How does a binder grip a surface that offers mostly hydrocarbon and backbone? This site, on a Burkholderiaceae protein with a beta-lactamase hydrolase-like, phosphatase-like domain, pairs a strand with a neighboring helix. Their nonpolar side chains invite burial, but any backbone group covered along the way loses its water and needs a new partner. Our binder is a nanobody, and every swap is made in it. All structures and binding effects here are computed, not measured.

The target sequence is: MTASIPGFQRVGHDVAIGGQPSSDHLAQLKQEGFLSIVNLRPTFEQAGFDEQAEAIRGGLNYFHIPIVDADSLTPGAVNVLDGILADPVNLPVVVHCGSGNRVGALFALRAAWLKGADLHEALRIGRDHGLTRLEDDVRRILST

The starting nanobody is: EVQLVESGGGLVQAGGSLRLSCVASGITVSTAFLAWYRQPPGNERDWVATIYQTITVYADSVKGRFTVSRDNAKNTLYLQMNSLEPEDTATYYCWDFYNPIWGQGTLVTVSS

Modelled complex:
Amino acid sequence: MTASIPGFQRVGHDVAIGGQPSSDHLAQLKQEGFLSIVNLRPTFEQAGFDEQAEAIRGGLNYFHIPIVDADSLTPGAVNVLDGILADPVNLPVVVHCGSGNRVGALFALRAAWLKGADLHEALRIGRDHGLTRLEDDVRRILST
Amino acid sequence: EVQLVESGGGLVQAGGSLRLSCVASGITVSTAFLAWYRQPPGNERDWVATIYQTITVYADSVKGRFTVSRDNAKNTLYLQMNSLEPEDTATYYCWDFYNPIWGQGTLVTVSS
């Protein structure tokens, strides 16, 4: 039985996005060629296991950028994500939250703030990376 | 209880330098997810820089002029500000992404 991460999808060569991996998924990701995982879930969203410990045991680089709600969608968070993506030692990377929605929000903001995308393109990129419920928040943030 | 206390602000001439300090308690600076923000008079807070693990990232407006560093023995985050411009005038805050509480900040005034 091959377990699948909820909402998991590859987006280009270097990035996969999705919801919460199990400990078994984390053990398999290195074998599938992934080097890093970025966890967007705040600590109070319990995964039922120590994700940092399991990711490291699986041979992955582990990064934690907690996104609680729209107020956590900050330039600092976006720039740290961009810094992770800019270093080839981290790629390919899985970026995840509970469902993928917060992943999409960060990628939309990264596209607009750092890559010159207009609102339309930023939201398209966000949706391609899992953006759903936070779309109105992203639209509001980008409208100043 | 997490506490971040900023200091080192003051009046400086354009082209000058200043080092800000952020002394932390209740967290360990070496493993924390920390940032500097600034709030120009009458404006919103702007992100300046972030340090997390081996990652250091800067806003475009300060790249090459500002440097973030840590002193783990003193549990202190620093912001070294060089080649200061009047546009750098602001109240500077350190920020813990995991415990997002704003302190009083430290005022930097850059005169021309």
């Amino acid at each position: 039985m091959t377990a699948s991460i909820p909402g998991f999808q590859r987006v280009g060569h270097d990035v996969a996005i999705g919801g919460q991996p199990s400990s078994d998924h984390l053990a398999q990701l290195k074998q599938e060629g992934f080097l890093s995982i970025v966890n967007l879930r705040p600590t109070f969203e319990q995964a039922g296991f120590d994700e940092q410990a399991e990711a490291i045991r699986g041979g992955l680089n582990y990064f934690h950028i907690p996104i609680v709600d729209a107020d956590s969608l900050t330039p600092g968070a976006v720039n740290v994500l961009d810094g992770i993506l800019a270093d080839p030692v981290n790629l390919p990377v899985v970026v995840h939250c509970g469902s993928g929605n917060r992943v999409g929000a960060l990628f939309a903001l990264r596209a607009a703030w750092l890559k010159g995308a207009d609102l339309h393109e930023a939201l398209r990129i966000g949706r391609d990376h899992g953006l759903t419920r936070l779309e109105d928040d992203v639209r509001r943030i980008l409208s100043t | 209880e997490v506490q971040l206390v900023e200091s080192g602000g003051g009046l400086v001439q354009a082209g000058g330098s200043l080092r800000l300090s952020c002394v932390a308690s209740g967290i360990t600076v070496s493993t924390a997810f920390l940032a500097w923000y600034r709030q120009p008079p009458g404006n919103e807070r702007d992100w300046v820089a972030t340090i997390y693990q081996t990652i250091t990232v800067y806003a475009d407006s300060v790249k090459g002029r500002f440097t973030v560093s840590r002193d783990n023995a003193k549990n202190t985050l620093y912001l070294q500000m060089n080649s200061l411009e009047p546009e750098d005038t602001a109240t500077y805050y350190c920020w813990d992404f995991y415990n997002p509480i704003w302190g009083q900040g430290t005022l930097v005034t850059v005169s021309s």

Numbering runs sequentially along each chain, without an antibody scheme. The target's strand carries Tyr62 to Ile65, followed by Pro66, and its helix includes Pro75 to Ile84. The nanobody meets them with Phe33 in CDR1, framework Trp47, CDR2 residues from Thr50 to Val57, and Phe97 and Tyr98 in CDR3.

What happens when Gln53Trp, Ile55Val and Val57Tyr reshape CDR2 together? The candidate is predicted to bind far worse than the start, and no reliable pose emerges. Gln53 hydrogen-bonds to the target's Tyr62 backbone, Ile55 lies against target Phe63 and Ile84, and Val57 meets target Asn79. All three change size at once, so we cannot single out a cause.

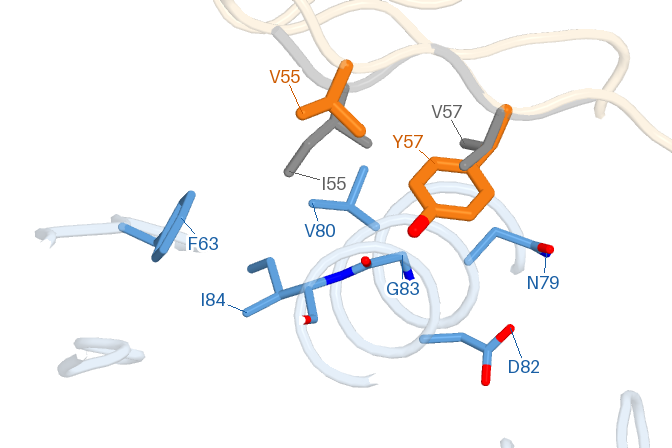
Val57Tyr and Ile55Val are overlaid on the earlier pose near target Phe63, Asn79 and Ile84, with old side chains gray, new ones orange and target residues blue. The close-ups each come from a single predicted structure, whose polar contacts are dashed; a bond that most other predictions lack is treated as absent in the text.

How does a charge at position 55 fare, with Ile55Arg? Predicted affinity falls sharply, and the complex cannot be placed with confidence. Isoleucine offers branched hydrocarbon to the target's Phe63 and Ile84, a patch that probably suits a long, charged side chain poorly.

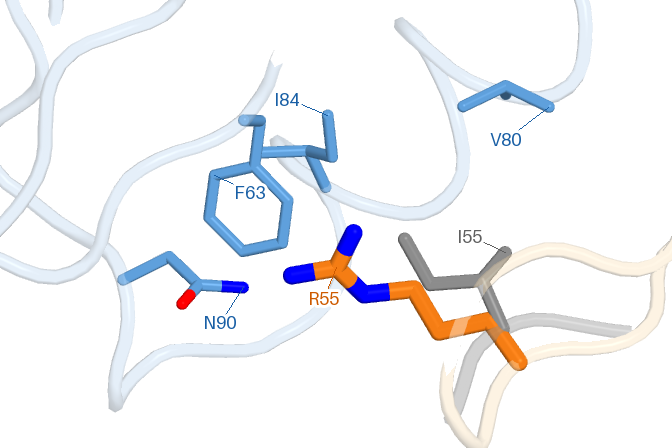
Ile55Arg is overlaid on the earlier pose beside target Phe63 and Ile84.

What does removing a hydroxyl in CDR3, through Tyr98Phe, do? This candidate is predicted to bind better and becomes the best design so far. The ring still rests on the target's His64 and Pro66, although the hydrogen bond to the His64 backbone is gone. That bond may not have repaid the cost of stripping water from the hydroxyl.

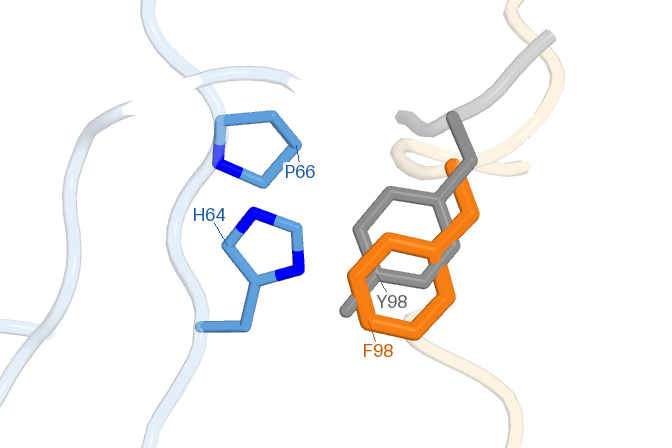
Tyr98Phe is shown with target His64 and Pro66.

With Phe98 carried forward, what comes of Phe33Met, Val57Ile and Phe97Tyr? The nanobody is predicted to bind much more weakly, with no dependable pose. Phe33 had covered target Ile65, Pro66 and Val80, Val57 touched target Asn79, and Phe97 lay on target Gly76 and Ala77. A flexible chain, an extra carbon or an added hydroxyl could each disturb that fit.

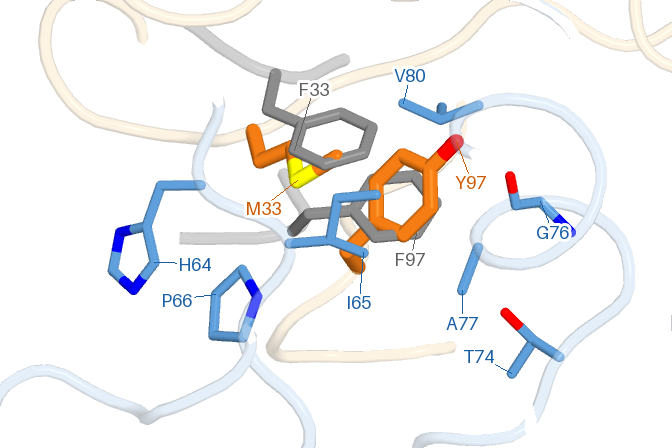
Phe97Tyr and Phe33Met are shown near target Ile65, Gly76, Ala77 and Val80.

Suppose we combine Ala32Ser, Phe98Tyr and Pro100Glu? Predicted affinity falls. Positions 32 and 100 make no lasting target contact before or after. Tyr98 regains the bond to the target's His64 backbone and keeps target Pro66, but no longer packs against His64. This agrees with the earlier preference for phenylalanine, though the other swaps could act indirectly.

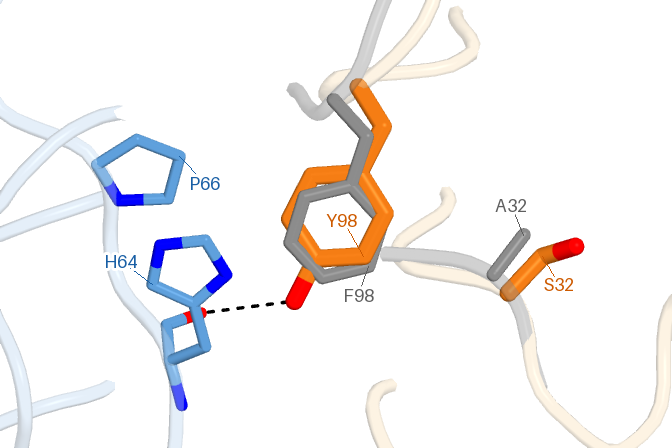
Phe98Tyr and Ala32Ser are shown with target His64 and Pro66.

What about a larger ring in CDR3, Phe97Trp? The candidate is predicted to bind worse. Tryptophan covers the same target Gly76 and Ala77, and the nanobody's Phe33 even adds a contact with target His64. The contacts do not explain the loss.

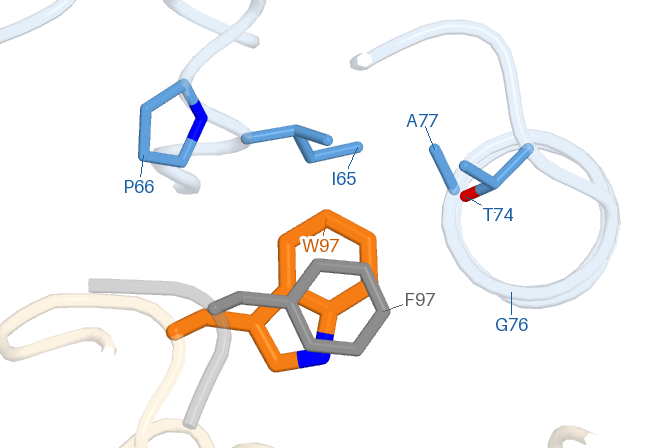
Phe97Trp is shown near target Gly76 and Ala77.

How does the interface respond to Phe33Ala? It is predicted to bind far more weakly, and its pose becomes uncertain. Phe33 bridges strand and helix by touching target Ile65, Pro66 and Val80. A lone methyl group presumably leaves a gap between them.

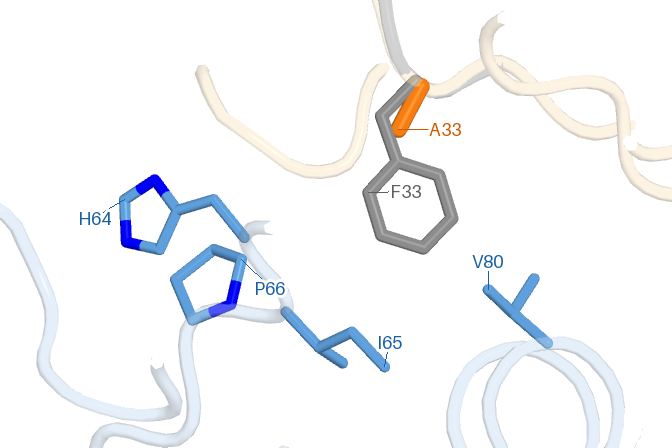
Phe33Ala is overlaid on the earlier pose near target Ile65, Pro66 and Val80.

What does an aromatic side chain bring to CDR2, in Ile55Tyr? Predicted affinity falls steeply. Yet tyrosine keeps target Phe63 and Ile84, adds target Gly83, and hydrogen-bonds to target Asp87 and Asn90. These contacts do not account for the result; perhaps the ring is hard to accommodate, and exposed hydrogen bonds gain little over bonds to water.

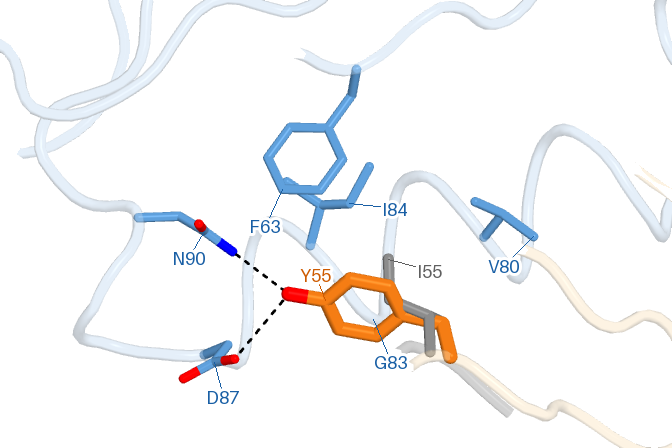
Ile55Tyr is shown with target Phe63, Ile84, Asp87 and Asn90.

Where does the aliphatic trio Tyr52Val, Ile55Leu and Val57Ile take us? This candidate is predicted to bind far worse, without a trustworthy pose. Tyr52 had packed against target Phe63 and His64 and bonded to the His64 backbone, which a valine side chain cannot do. The contacts of Ile55 with target Phe63 and Ile84, and of Val57 with target Asn79, are also at stake, so the cause stays open.

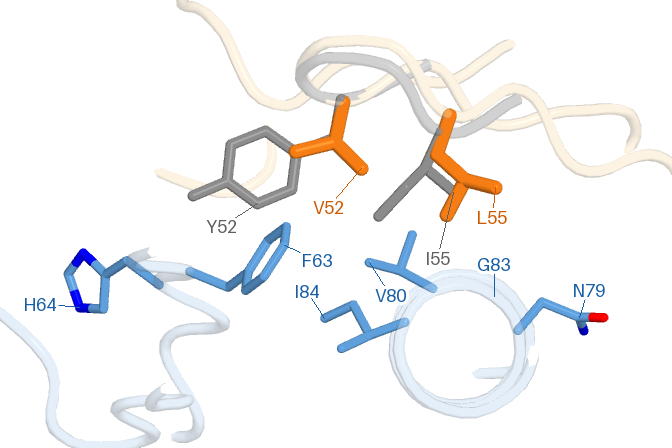
Ile55Leu and Tyr52Val are overlaid on the earlier pose near target Phe63, His64 and Ile84.

And if the swaps are Tyr52Phe, Ile55Leu and Phe98Asn? Predicted affinity falls by a wide margin, and the binding geometry is unresolved. Position 52 loses its hydroxyl near the target's His64 backbone, position 55 shifts its branch beside target Phe63 and Ile84, and position 98 gives up the ring that covered target His64 and Pro66. Any of these could matter.

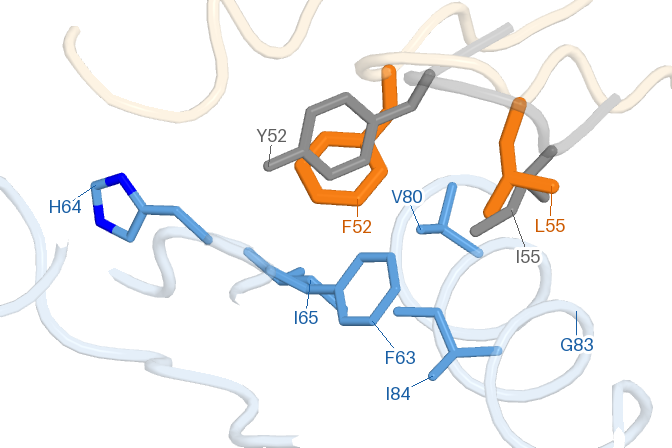
Tyr52Phe and Ile55Leu are shown near target Phe63, His64 and Ile84.

What follows from Val57Phe alone? The candidate is predicted to bind much worse, and no convincing complex forms in the model. Valine sits against the target's Asn79 on the helix, where a rigid aromatic ring may lack room.

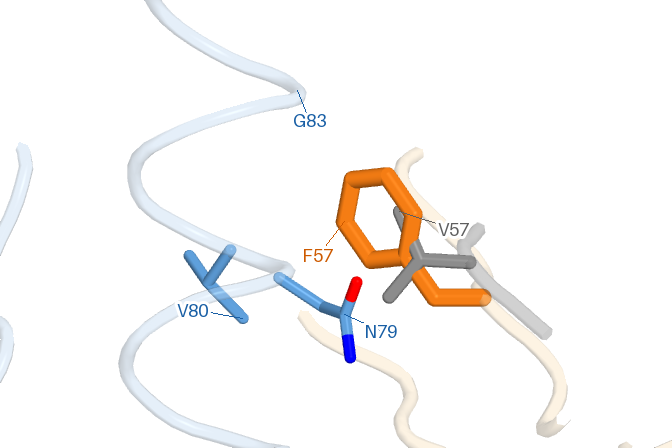
Val57Phe is shown near target Asn79, Val80 and Gly83.

What is the effect of removing a side chain altogether, with Tyr52Gly? Predicted affinity falls heavily, leaving the pose in doubt. Glycine cannot replace tyrosine's packing on target Phe63 and His64 or a side-chain bond to the His64 backbone. It may also loosen CDR2.

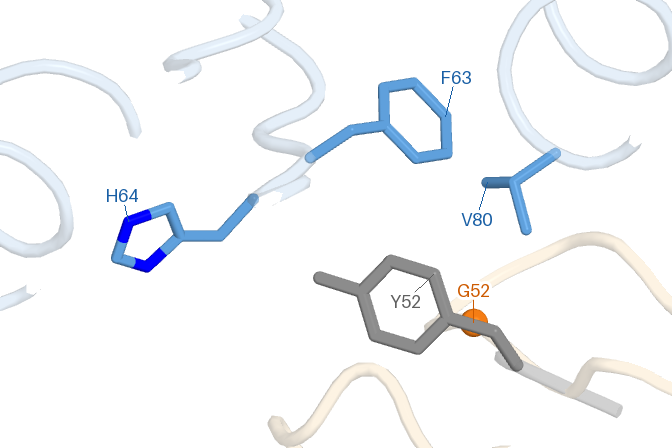
Tyr52Gly is shown with target Phe63, His64 and Val80.

How does CDR2 take a proline, through Val57Pro? The nanobody is predicted to bind more tightly, making this the best design so far. Proline keeps the contact with target Asn79, while the nanobody's Ile55 gains target Val80 and its Phe33 gains target His64. A compact residue that restrains the backbone may help its neighbors settle.

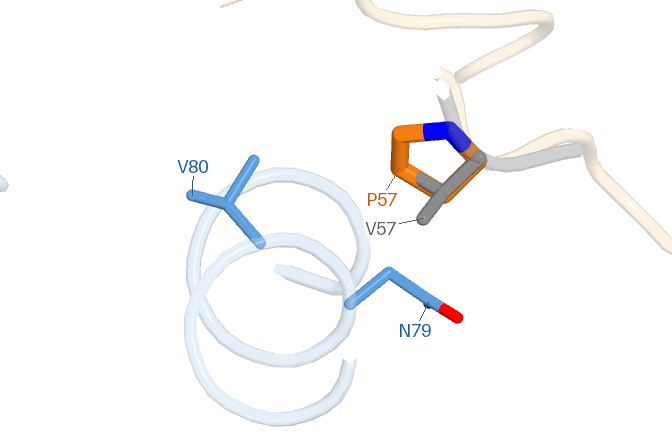
Val57Pro is shown beside target Asn79 and Val80.

From this design, with Pro57 and Phe98, what do Ser30Glu, Pro57Val and Phe97Trp produce? The result is predicted to bind far worse. Position 30 stays clear of the target. Val57 keeps target Asn79, and Trp97 adds target Ala77 to Gly76, but the nanobody's Ile55 loses target Val80. Valine and tryptophan have each lost a single-swap comparison, so their costs may combine; the glutamate's share is unknown.

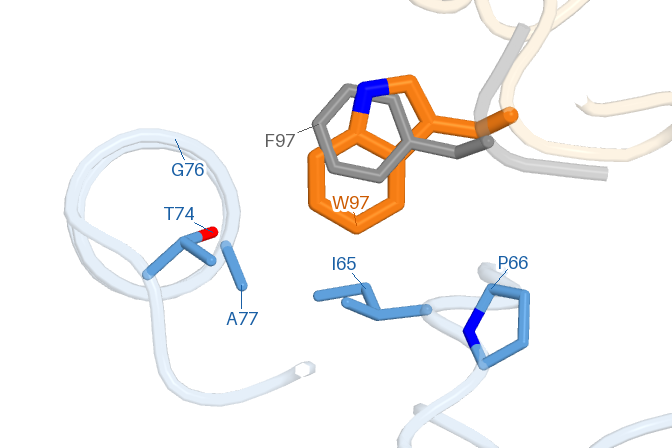
Phe97Trp is shown near target Pro66, Gly76 and Ala77.

What about Phe33Leu, Thr50Ser and Pro57Val together? Predicted affinity rises, and all three carry into the best design so far. Leu33 keeps target Ile65 and Val80 but releases His64 and Pro66, while Ser50 only grazes target Gly76 and Val80, the latter previously packed against Thr50. Val57 now reaches target Val80 as well as Asn79, although Ile55 loses Val80, and the nanobody's Phe97 gains target Pro66 and Ala77. Smaller residues at 33 and 50 may let their neighbors move closer, but no candidate isolates either swap.

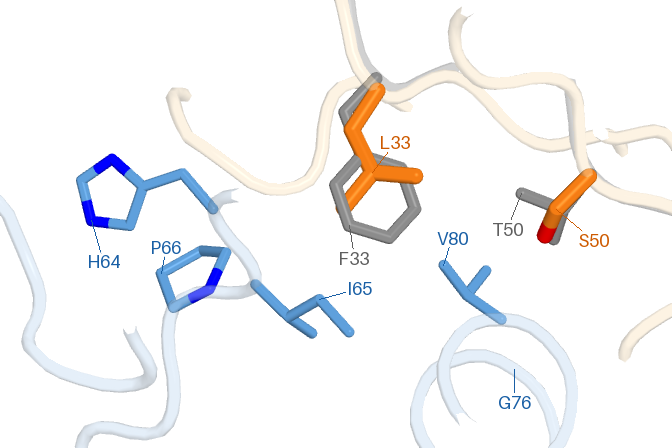
Phe33Leu and Thr50Ser are shown near target Ile65, Gly76 and Val80.

How does this arrangement respond to Ser50Thr, Ile55Phe and Phe98Tyr? It is predicted to bind far more weakly, with no secure pose. Position 50 regains a methyl near target Val80, a ring replaces the isoleucine on target Phe63, Gly83 and Ile84, and a hydroxyl joins the ring on target Thr43, His64 and Pro66. The changes at 55 and 98 echo earlier losses, though their effects cannot be separated here.

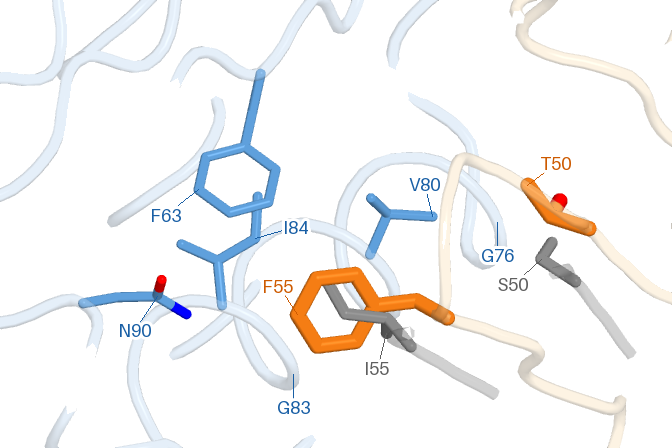
Ile55Phe and Ser50Thr are shown near target Phe63, Val80 and Ile84.

What happens with a different polar ring, Tyr52His? Predicted affinity falls a long way. Histidine preserves both the packing on target Phe63 and the bond to the target's His64 backbone, so the contacts leave the loss unexplained. The smaller ring may fill the space less well.

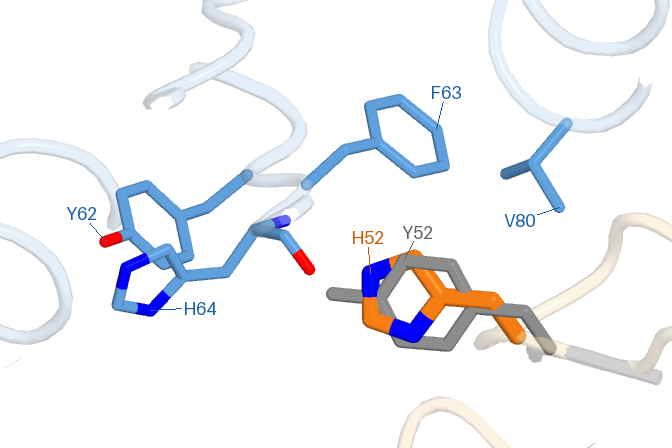
Tyr52His is shown with target Phe63 and His64.

The best design overall therefore carries Phe33Leu, Thr50Ser and Tyr98Phe, with valine back at 57. It is predicted to bind far better than the start, and its modelled interface is confident.

Its sequence is: EVQLVESGGGLVQAGGSLRLSCVASGITVSTALLAWYRQPPGNERDWVASIYQTITVYADSVKGRFTVSRDNAKNTLYLQMNSLEPEDTATYYCWDFFNPIWGQGTLVTVSS

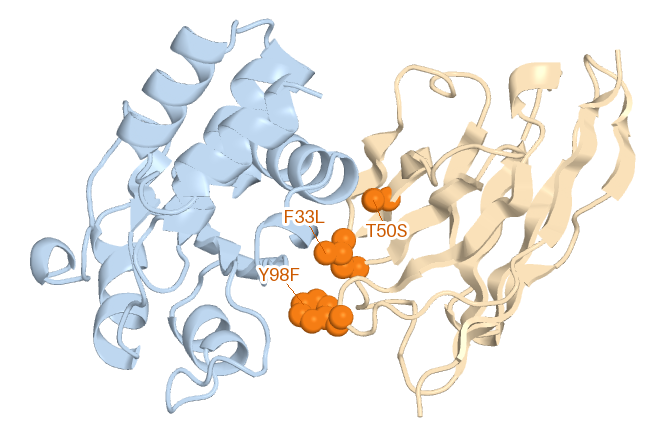
The final complex shows the target in pale blue and the nanobody in pale orange, with side chains that differ from the start as orange spheres.

So what does this target want? The predictions favor closely fitted nonpolar side chains, with hydrogen bonds to the strand's backbone. In CDR2, that means Tyr52 and Gln53 bonding to target His64 and Tyr62, Ile55 against target Phe63 and Ile84, and a compact valine or proline at 57 beside target Asn79. Position 33 needs enough hydrocarbon to span target Ile65 and Val80, with leucine favored in the company of Ser50. Phenylalanine suits both 97, over target Gly76 and Ala77, and 98, over target His64 and Pro66. Trp47 covers the start of the target helix, though it is never varied.

The predictions argue against alanine at 33, shrinking Tyr52, arginine or tyrosine at 55, phenylalanine at 57, tryptophan at 97 and a hydroxyl on the ring at 98. At this site, an extra hydrogen bond or a bigger ring is no guarantee of higher predicted affinity.